Biochemist: A lysine stands out among the hydrophobic residues at this site on our target, a YqcC-like domain-containing protein. The binder is a nanobody, and each chain is numbered sequentially.

Target: MKQDIPLLALLDELELQMRTLGCWQHEMPSSQALASIEPFAIDTLEPQQWLQWVFLPKIRAMINAQQPLPSGFSMAAYFEQSWQQQAQFSALIAVIRRIDQEVA

Starting binder: EVQLVESGGGLVKPGGSLRLSCAASGFTIIDYRMAWFRQAPGKEREFVSAILFEDLTLYADSVKGRFTISRDNAKNSLYLQMNSLRAEDTAVYYCAAHDIFRFSRRSTYWGQGTLVTVSS

Predicted starting complex, target first:
Amino acid sequence: MKQDIPLLALLDELELQMRTLGCWQHEMPSSQALASIEPFAIDTLEPQQWLQWVFLPKIRAMINAQQPLPSGFSMAAYFEQSWQQQAQFSALIAVIRRIDQEVA
Amino acid sequence: EVQLVESGGGLVKPGGSLRLSCAASGFTIIDYRMAWFRQAPGKEREFVSAILFEDLTLYADSVKGRFTISRDNAKNSLYLQMNSLRAEDTAVYYCAAHDIFRFSRRSTYWGQGTLVTVSS
């Protein structure tokens, strides 16, 4: 069941939490790193880099173009595993879980 | 059935030009990150160019200024315009479609490739 919060607002909250944690970067990764064909670009990007440079730009562009969003993807498990026992990421993980619920 | 079919490869002299095409079927290319890779004999496959967003294009340093990636959504096709070709551009060129929302090993579809040979 979808939540009342629009997906765009959840994406804005994701960015805000990343900036608050100090993991929002000003310099774009190399073209080689961004060209990764692995899930989550696990071979070339840190989890926060994938959110900032791959996930957020693509999903926002799809919403702005009114394209149908892909359904049934779930990403929270990856970030829960990656940031295991790092309490500072709790709020960020919570936002990621809500995004998963919205696209389920 | 998902398919990517490359065409436009061939033999060309150094300094020449070729235009590669990749026709996609079974999916809509606007939903995917589209890219070109190449593999020279005895070497690992390497990145050439990609379209990440409708307007954002990426190029390997070795091809910047010489190659131009583009797509035609109405024809569901991806293109690579290759100018000022050099012997080191000799390779099999592959079209790829990557779904960033698919978190499994099957997130990328590949074509069979088209051979580009640059020689005197």
């Amino acid at each position: 069941m979808k939540q009342d919060i629009p997906l765009l607002a959840l994406l804005d909250e994701l960015e805000l939490q990343m900036r608050t944690l100090g993991c929002w970067q000003h310099e774009m990764p190399s073209s080689q790193a961004l060209a990764s064909i692995e899930p989550f670009a696990i071979d070339t990007l840190e989890p926060q880099q994938w959110l900032q440079w791959v996930f957020l730009p693509k999903i926002r562009a799809m919403i702005n173009a009114q394209q149908p969003l892909p359904s049934g993807f779930s990403m929270a498990a990856y970030f829960e595993q990656s940031w295991q026992q790092q309490a500072q990421f709790s709020a960020l993980i919570a936002v990621i879980r809500r995004i998963d619920q919205e696209v389920a | 059935e998902v398919q990517l079919v490359e065409s436009g490869g061939g033999l060309v002299k150094p300094g020449g030009s070729l235009r590669l095409s990749c026709a996609a079927s079974g999916f809509t290319i606007i939903d995917y990150r589209m890219a070109w890779f190449r593999q020279a004999p005895g070497k690992e496959r390497e990145f050439v160019s990609a379209i990440l967003f409708e307007d954002l294009t990426l190029y390997a340093d070795s091809v910047k200024g010489r190659f131009t990636i583009s797509r035609d959504n109405a024809k569901n096709s991806l293109y690579l315009q290759m100018n000022s070709l050099r012997a080191e551009d000799t390779a099999v060129y592959y079209c790829a479609a990557h779904d960033i929302f698919r978190f499994s090993r099957r997130s990328t579809y590949w074509g069979q490739g088209t051979l580009v040979t640059v020689s005197s």

Structural biologist: All structures and outcomes here are model predictions, plausible but unverified by measurement. That lysine, target K58, meets all three of the binder's CDR loops.

Biochemist: The first round edits the binder from F to L at position 53 and S to W at position 104. Does that hurt or help?

Structural biologist: Neither, by prediction, so the starting design remains our baseline, the best so far. Leucine in CDR2 rests against target P57 and K58 as phenylalanine does. In CDR3, serine only grazes target P39, and tryptophan finds no lasting partner.

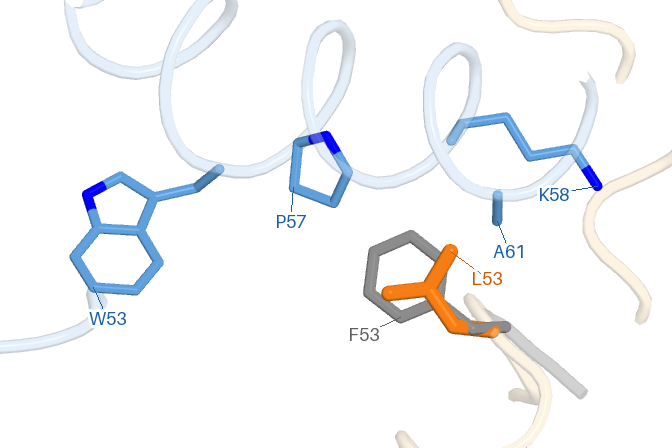
F to L at position 53, with the old side chain gray, the new orange, and target W53, P57, K58 and A61 blue. In every panel, a dashed line is a polar contact in that particular model; the description keeps to bonds found in a majority of the models.

Biochemist: Do I to Y at position 100, F to L at 103 and S to L at 104 strengthen binding?

Structural biologist: No, predicted binding gets far weaker, with no reliable placement. In the baseline's CDR3, I100 touches target V54 and K58, while F103 nestles among target F40, W50, F73, S74 and M75. Tyrosine may crowd the first spot, or leucine underfill the second.

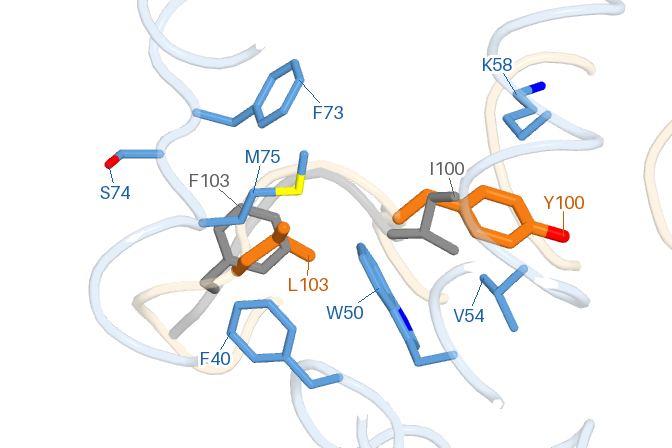
F to L at position 103 and I to Y at 100, near target F40, W50, V54 and K58.

Biochemist: Briefly, what should I expect from I to E at position 30 and H to L at 98?

Structural biologist: Expect greatly diminished binding, and an uncertain pose. Binder I30 hydrogen-bonds to target K58 through its backbone, and binder H98 lies against target I37. Either the new charge or the missing ring could be responsible.

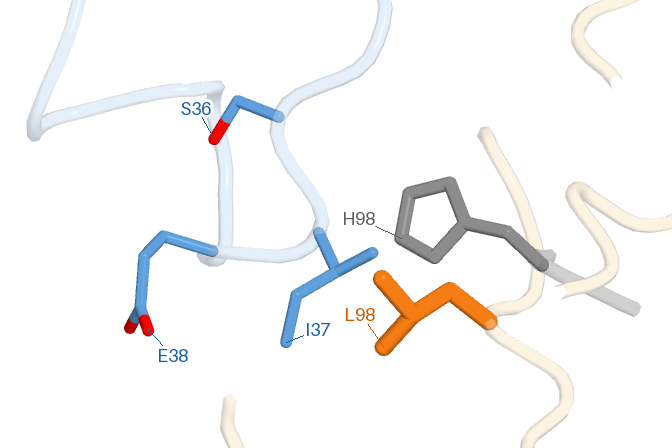
H to L at position 98, near target S36, I37 and E38.

Biochemist: Do F to Y at position 53 and R to K at 102 improve recognition?

Structural biologist: Yes, predicted recognition improves, and this becomes the baseline. Tyrosine keeps a ring against target P57 and K58, while lysine, like arginine, only brushes target P39. Binder L52 loses target L34. These contacts don't explain the gain.

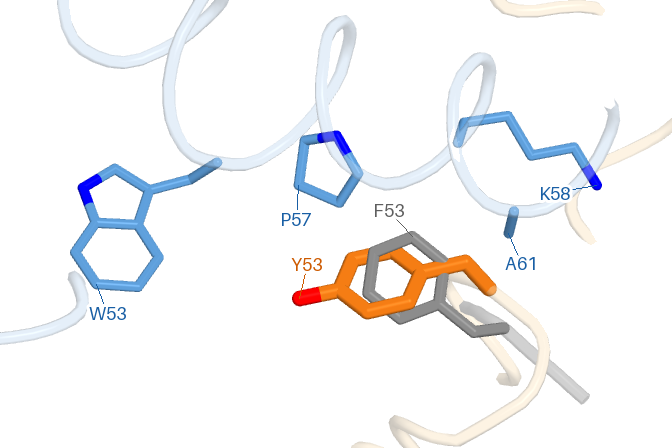
F to Y at position 53, near target P57 and K58.

Biochemist: True or false: R to Q at position 33, L to F at 58 and I to Y at 100 change binding very little.

Structural biologist: False; modelled binding deteriorates sharply, leaving no trustworthy complex. In the baseline, R33 hydrogen-bonds to the backbone of target L34, A35 and S36, and binder L58 touches target S31 and L34. Tyrosine at 100 again accompanies a loss, hinting at limited room.

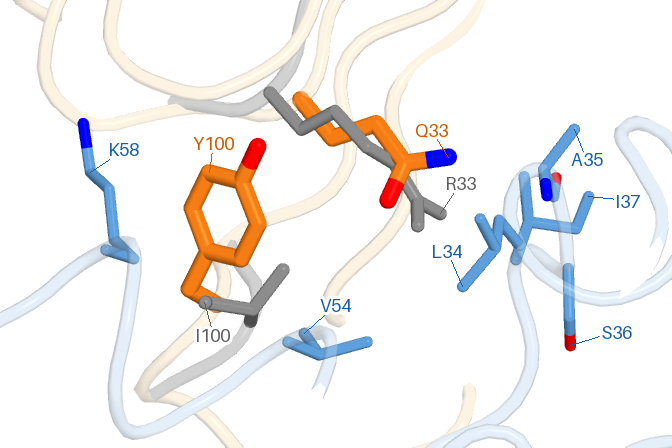
R to Q at position 33 and I to Y at 100, near target L34, A35, V54 and K58.

Biochemist: Do L to N at position 58 and I to L at 100 reduce binding?

Structural biologist: Yes, predicted binding drops steeply, and the pose is unclear. Polar asparagine may suit target L34 poorly, or leucine's different branching may fit badly against target V54.

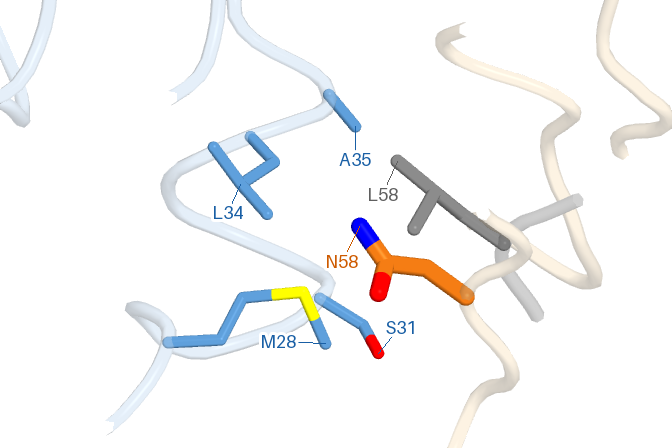
L to N at position 58, near target S31 and L34.

Biochemist: Do I to Q at position 30 and F to I at 101 hurt or help?

Structural biologist: They hurt badly in the prediction, which cannot place the binder reliably. F101 in CDR3 spans target F55, K58, M62, P70 and F73. Isoleucine is probably too small for that largely hydrophobic pocket.

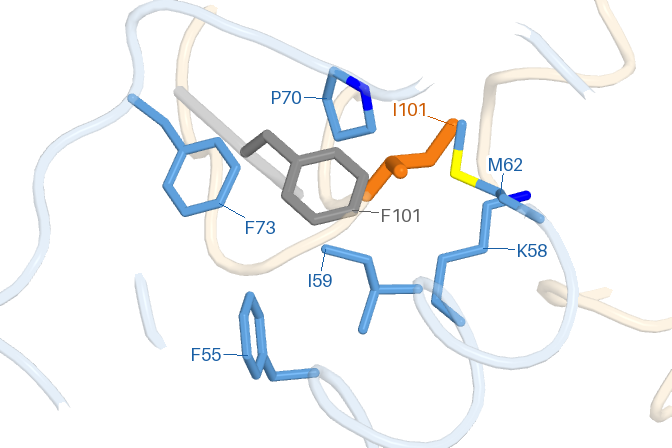
F to I at position 101, laid onto the earlier pose, near target F55, M62 and F73.

Biochemist: Is binding stronger with H to L at position 98 and F to W at 103?

Structural biologist: No, it is predicted to be far weaker, with no settled arrangement. Baseline H98 hydrogen-bonds to the backbone of target I37, which leucine's side chain cannot do. Tryptophan may also overfill the pocket beside target F40.

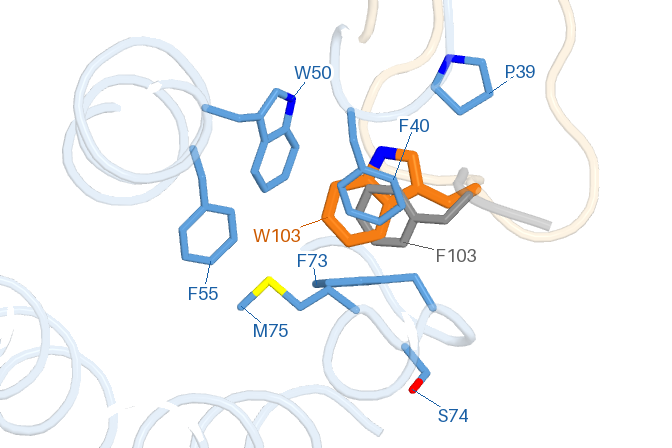
F to W at position 103, near target F40, W50 and F73.

Biochemist: What is the expected effect of R to A at position 33 and L to Y at 58?

Structural biologist: Much poorer binding is expected, without a dependable pose. Alanine may leave a gap where arginine covers target A35, and tyrosine may be too bulky beside target S31 and L34.

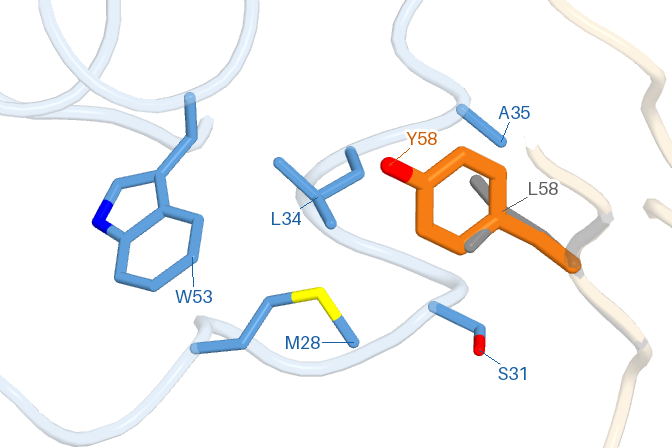
L to Y at position 58, laid onto the earlier pose, near target S31, L34 and A35.

Biochemist: Does recognition improve with I to Q at position 30, R to K at 33 and S to T at 104?

Structural biologist: Yes, modelled recognition improves, giving a new baseline. Binder Q30 keeps the backbone bond to target K58 and adds a hydrogen bond to target Q67, a plausible benefit of its amide. Binder K33 still bonds to the target backbone at L34 and S36, while T104 skims target P39. Binder Y53 and T108 gain hydrogen bonds to the backbone of target W53 and I37, respectively. No single edit can take the credit.

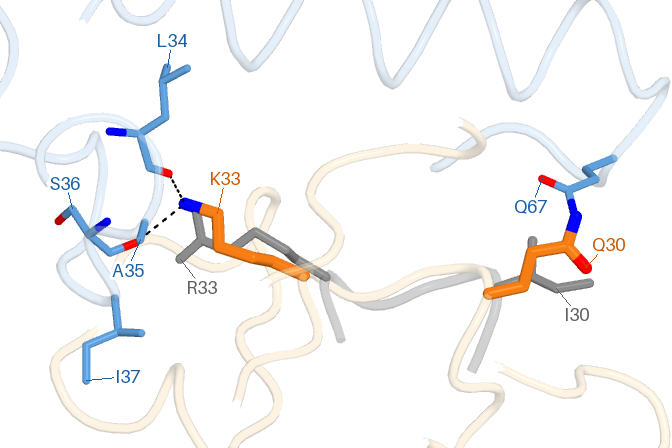
R to K at position 33 and I to Q at 30, near target L34, S36 and Q67.

Biochemist: True or false: Y to L at position 53 and L to F at 58 make little difference.

Structural biologist: False; computed binding deteriorates greatly, and placement is uncertain. Leucine at 53 is tolerated in the first round, so suspicion falls on fitting a ring beside target S31 and L34.

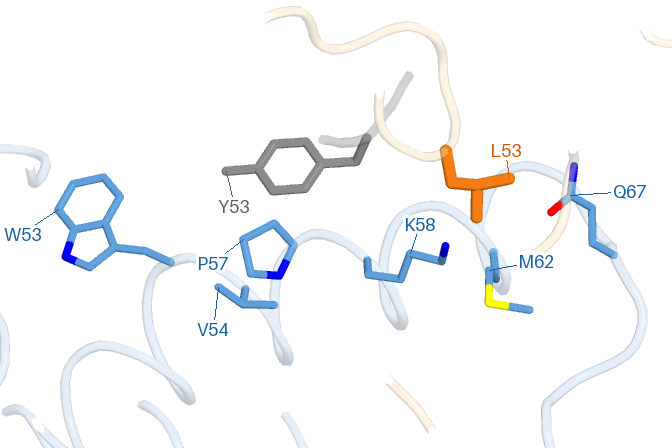
Y to L at position 53, near target W53, P57 and K58.

Biochemist: Do Y to F at position 53 and S to R at 107 reduce binding?

Structural biologist: Yes, severely in the model, which finds no convincing complex. Phenylalanine lacks the hydroxyl for bonding to target W53, but the starting binder manages without it. Binder S107 lightly touches target I37 and P39, where a long, charged arginine may not fit.

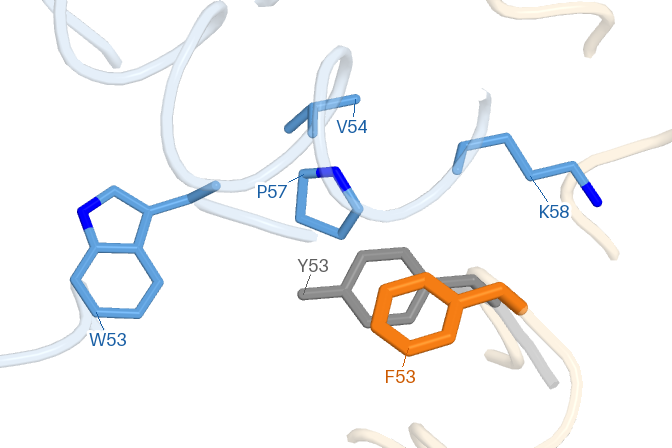
Y to F at position 53, near target W53, V54 and P57.

Biochemist: Say whether Y to S at position 59, H to K at 98 and F to V at 101 hurt or help.

Structural biologist: They hurt predicted binding greatly, leaving the pose unresolved. Binder Y59 hardly meets target S31, so the likelier costs are losing histidine's fit against target I37 and E38 and underfilling the pocket around binder F101.

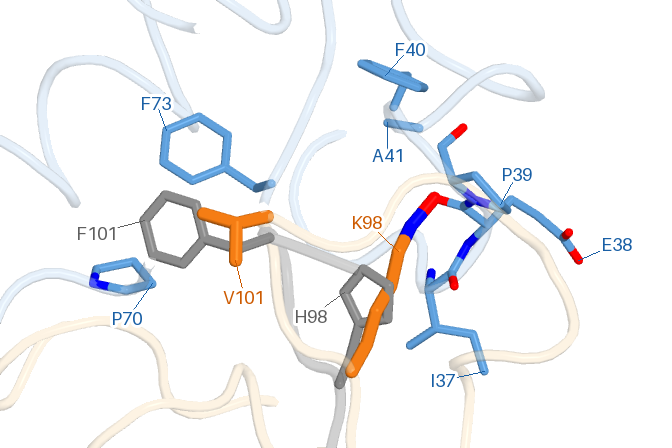
F to V at position 101 and H to K at 98, near target I37, E38, P70 and F73.

Biochemist: Do K to L at position 33 and I to V at 100 strengthen binding?

Structural biologist: Yes, predicted binding strengthens, and both enter the baseline. Binder L33 trades hydrogen bonds for nonpolar contact with target A35, and the smaller V100 still reaches target V54 and K58. Binder D31 gains target M62, binder L52 gains target V54, and binder Y32 bonds through its backbone to target K58, although the bond to target W53 disappears. The loops may be settling more snugly.

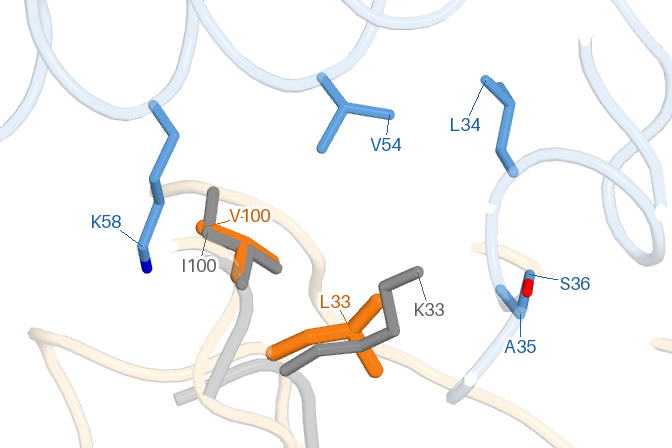
K to L at position 33 and I to V at 100, near target A35, V54 and K58.

Biochemist: In short, what should D to G at position 31, L to E at 52 and L to H at 58 do?

Structural biologist: They are expected to diminish binding greatly. Glycine gives up target M62 and Q67. Glutamate loses target V54 and K58, perhaps because charge suits that leucine's spot poorly. Histidine keeps target S31 and L34 but not A35. Binder Q30 also loses its hydrogen bonds, and new CDR2 contacts with target A61 and M62 apparently cannot compensate.

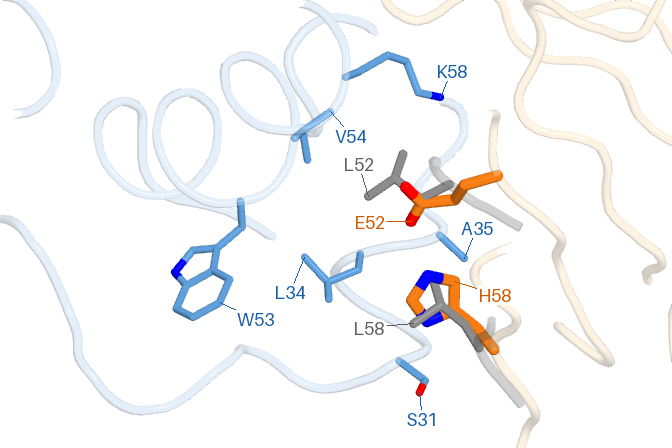
L to H at position 58 and L to E at 52, near target S31, L34, V54 and K58.

Biochemist: Do Y to P at position 32, L to T at 33 and T to V at 108 improve recognition?

Structural biologist: No, predicted recognition worsens. Proline loses the backbone bond to target K58, threonine leaves target A35, and valine touches target I37 without a hydroxyl to bond to it. Binder D31 picks up target K58 while binder Q30 loses its bonds, suggesting that CDR1 shifts.

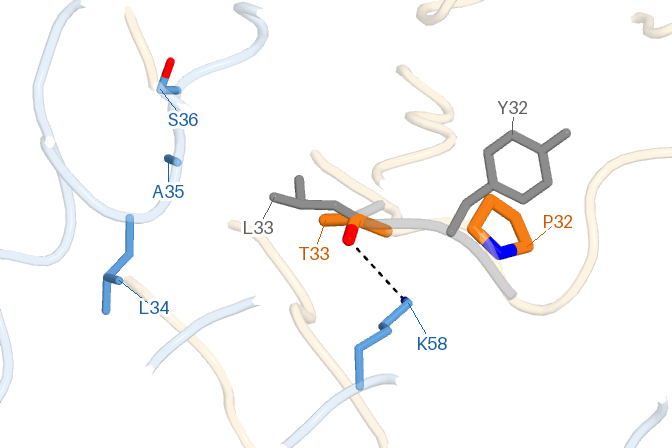
L to T at position 33 and Y to P at 32, near target A35 and K58.

Biochemist: True or false: Q to L at position 30 and F to W at 101 leave binding much the same.

Structural biologist: False; modelled binding deteriorates. Leucine touches target Q67 but cannot hydrogen-bond to it. Tryptophan keeps phenylalanine's partners, yet binder D31 loses target M62 and binder V100 loses target V54, possibly displaced by the larger ring.

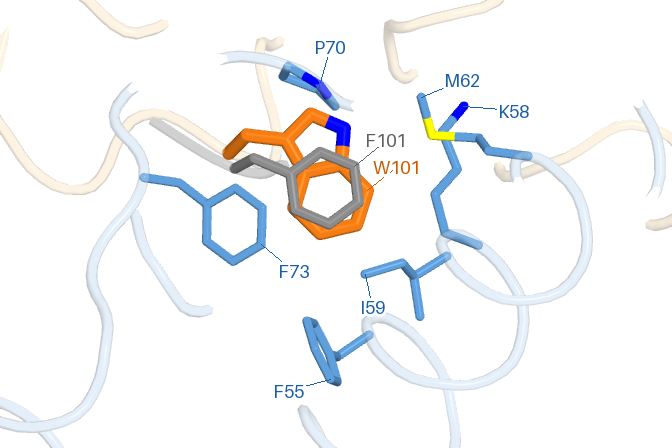
F to W at position 101, near target F55, I59, M62 and F73.

Biochemist: Which design comes out best overall?

Structural biologist: The baseline from round fourteen, predicted to bind far better than the start. It carries Q30, L33, Y53, V100, K102 and T104, and its interface is modelled with confidence.

Final binder: EVQLVESGGGLVKPGGSLRLSCAASGFTIQDYLMAWFRQAPGKEREFVSAILYEDLTLYADSVKGRFTISRDNAKNSLYLQMNSLRAEDTAVYYCAAHDVFKFTRRSTYWGQGTLVTVSS

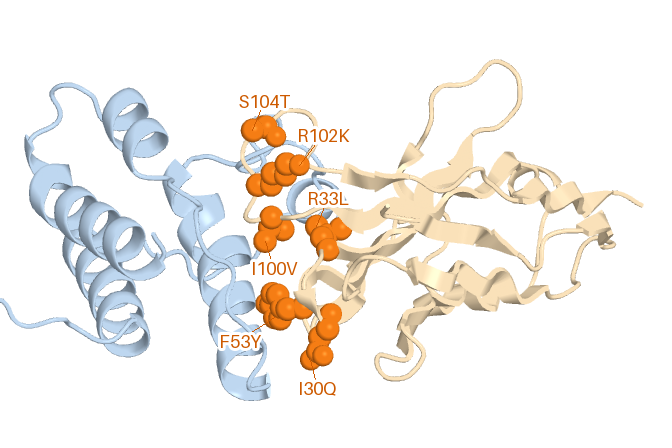
The final complex, target pale blue and binder pale orange, with side chains that differ from the start as orange spheres.

Biochemist: So what does this target want from a binder?

Structural biologist: The predictions favor phenylalanines at binder positions 101 and 103 for the hydrophobic pockets, with compact valine or isoleucine at 100. Around target I37, they favor binder H98 and T108 for hydrogen bonding, supported by framework F37 and W110. Leucines suit binder positions 33, 52 and 58, tyrosine suits 53, and Q30 and D31 offer polar partners to target Q67. The binder backbone at 30, 32 and 52 should stay within reach of target K58.

They disfavor designs with resized pocket rings, aromatic or polar replacements at 58, tyrosine at 100, charge at 52 or proline at 32. Those edits all come with others, so each warning remains an inference.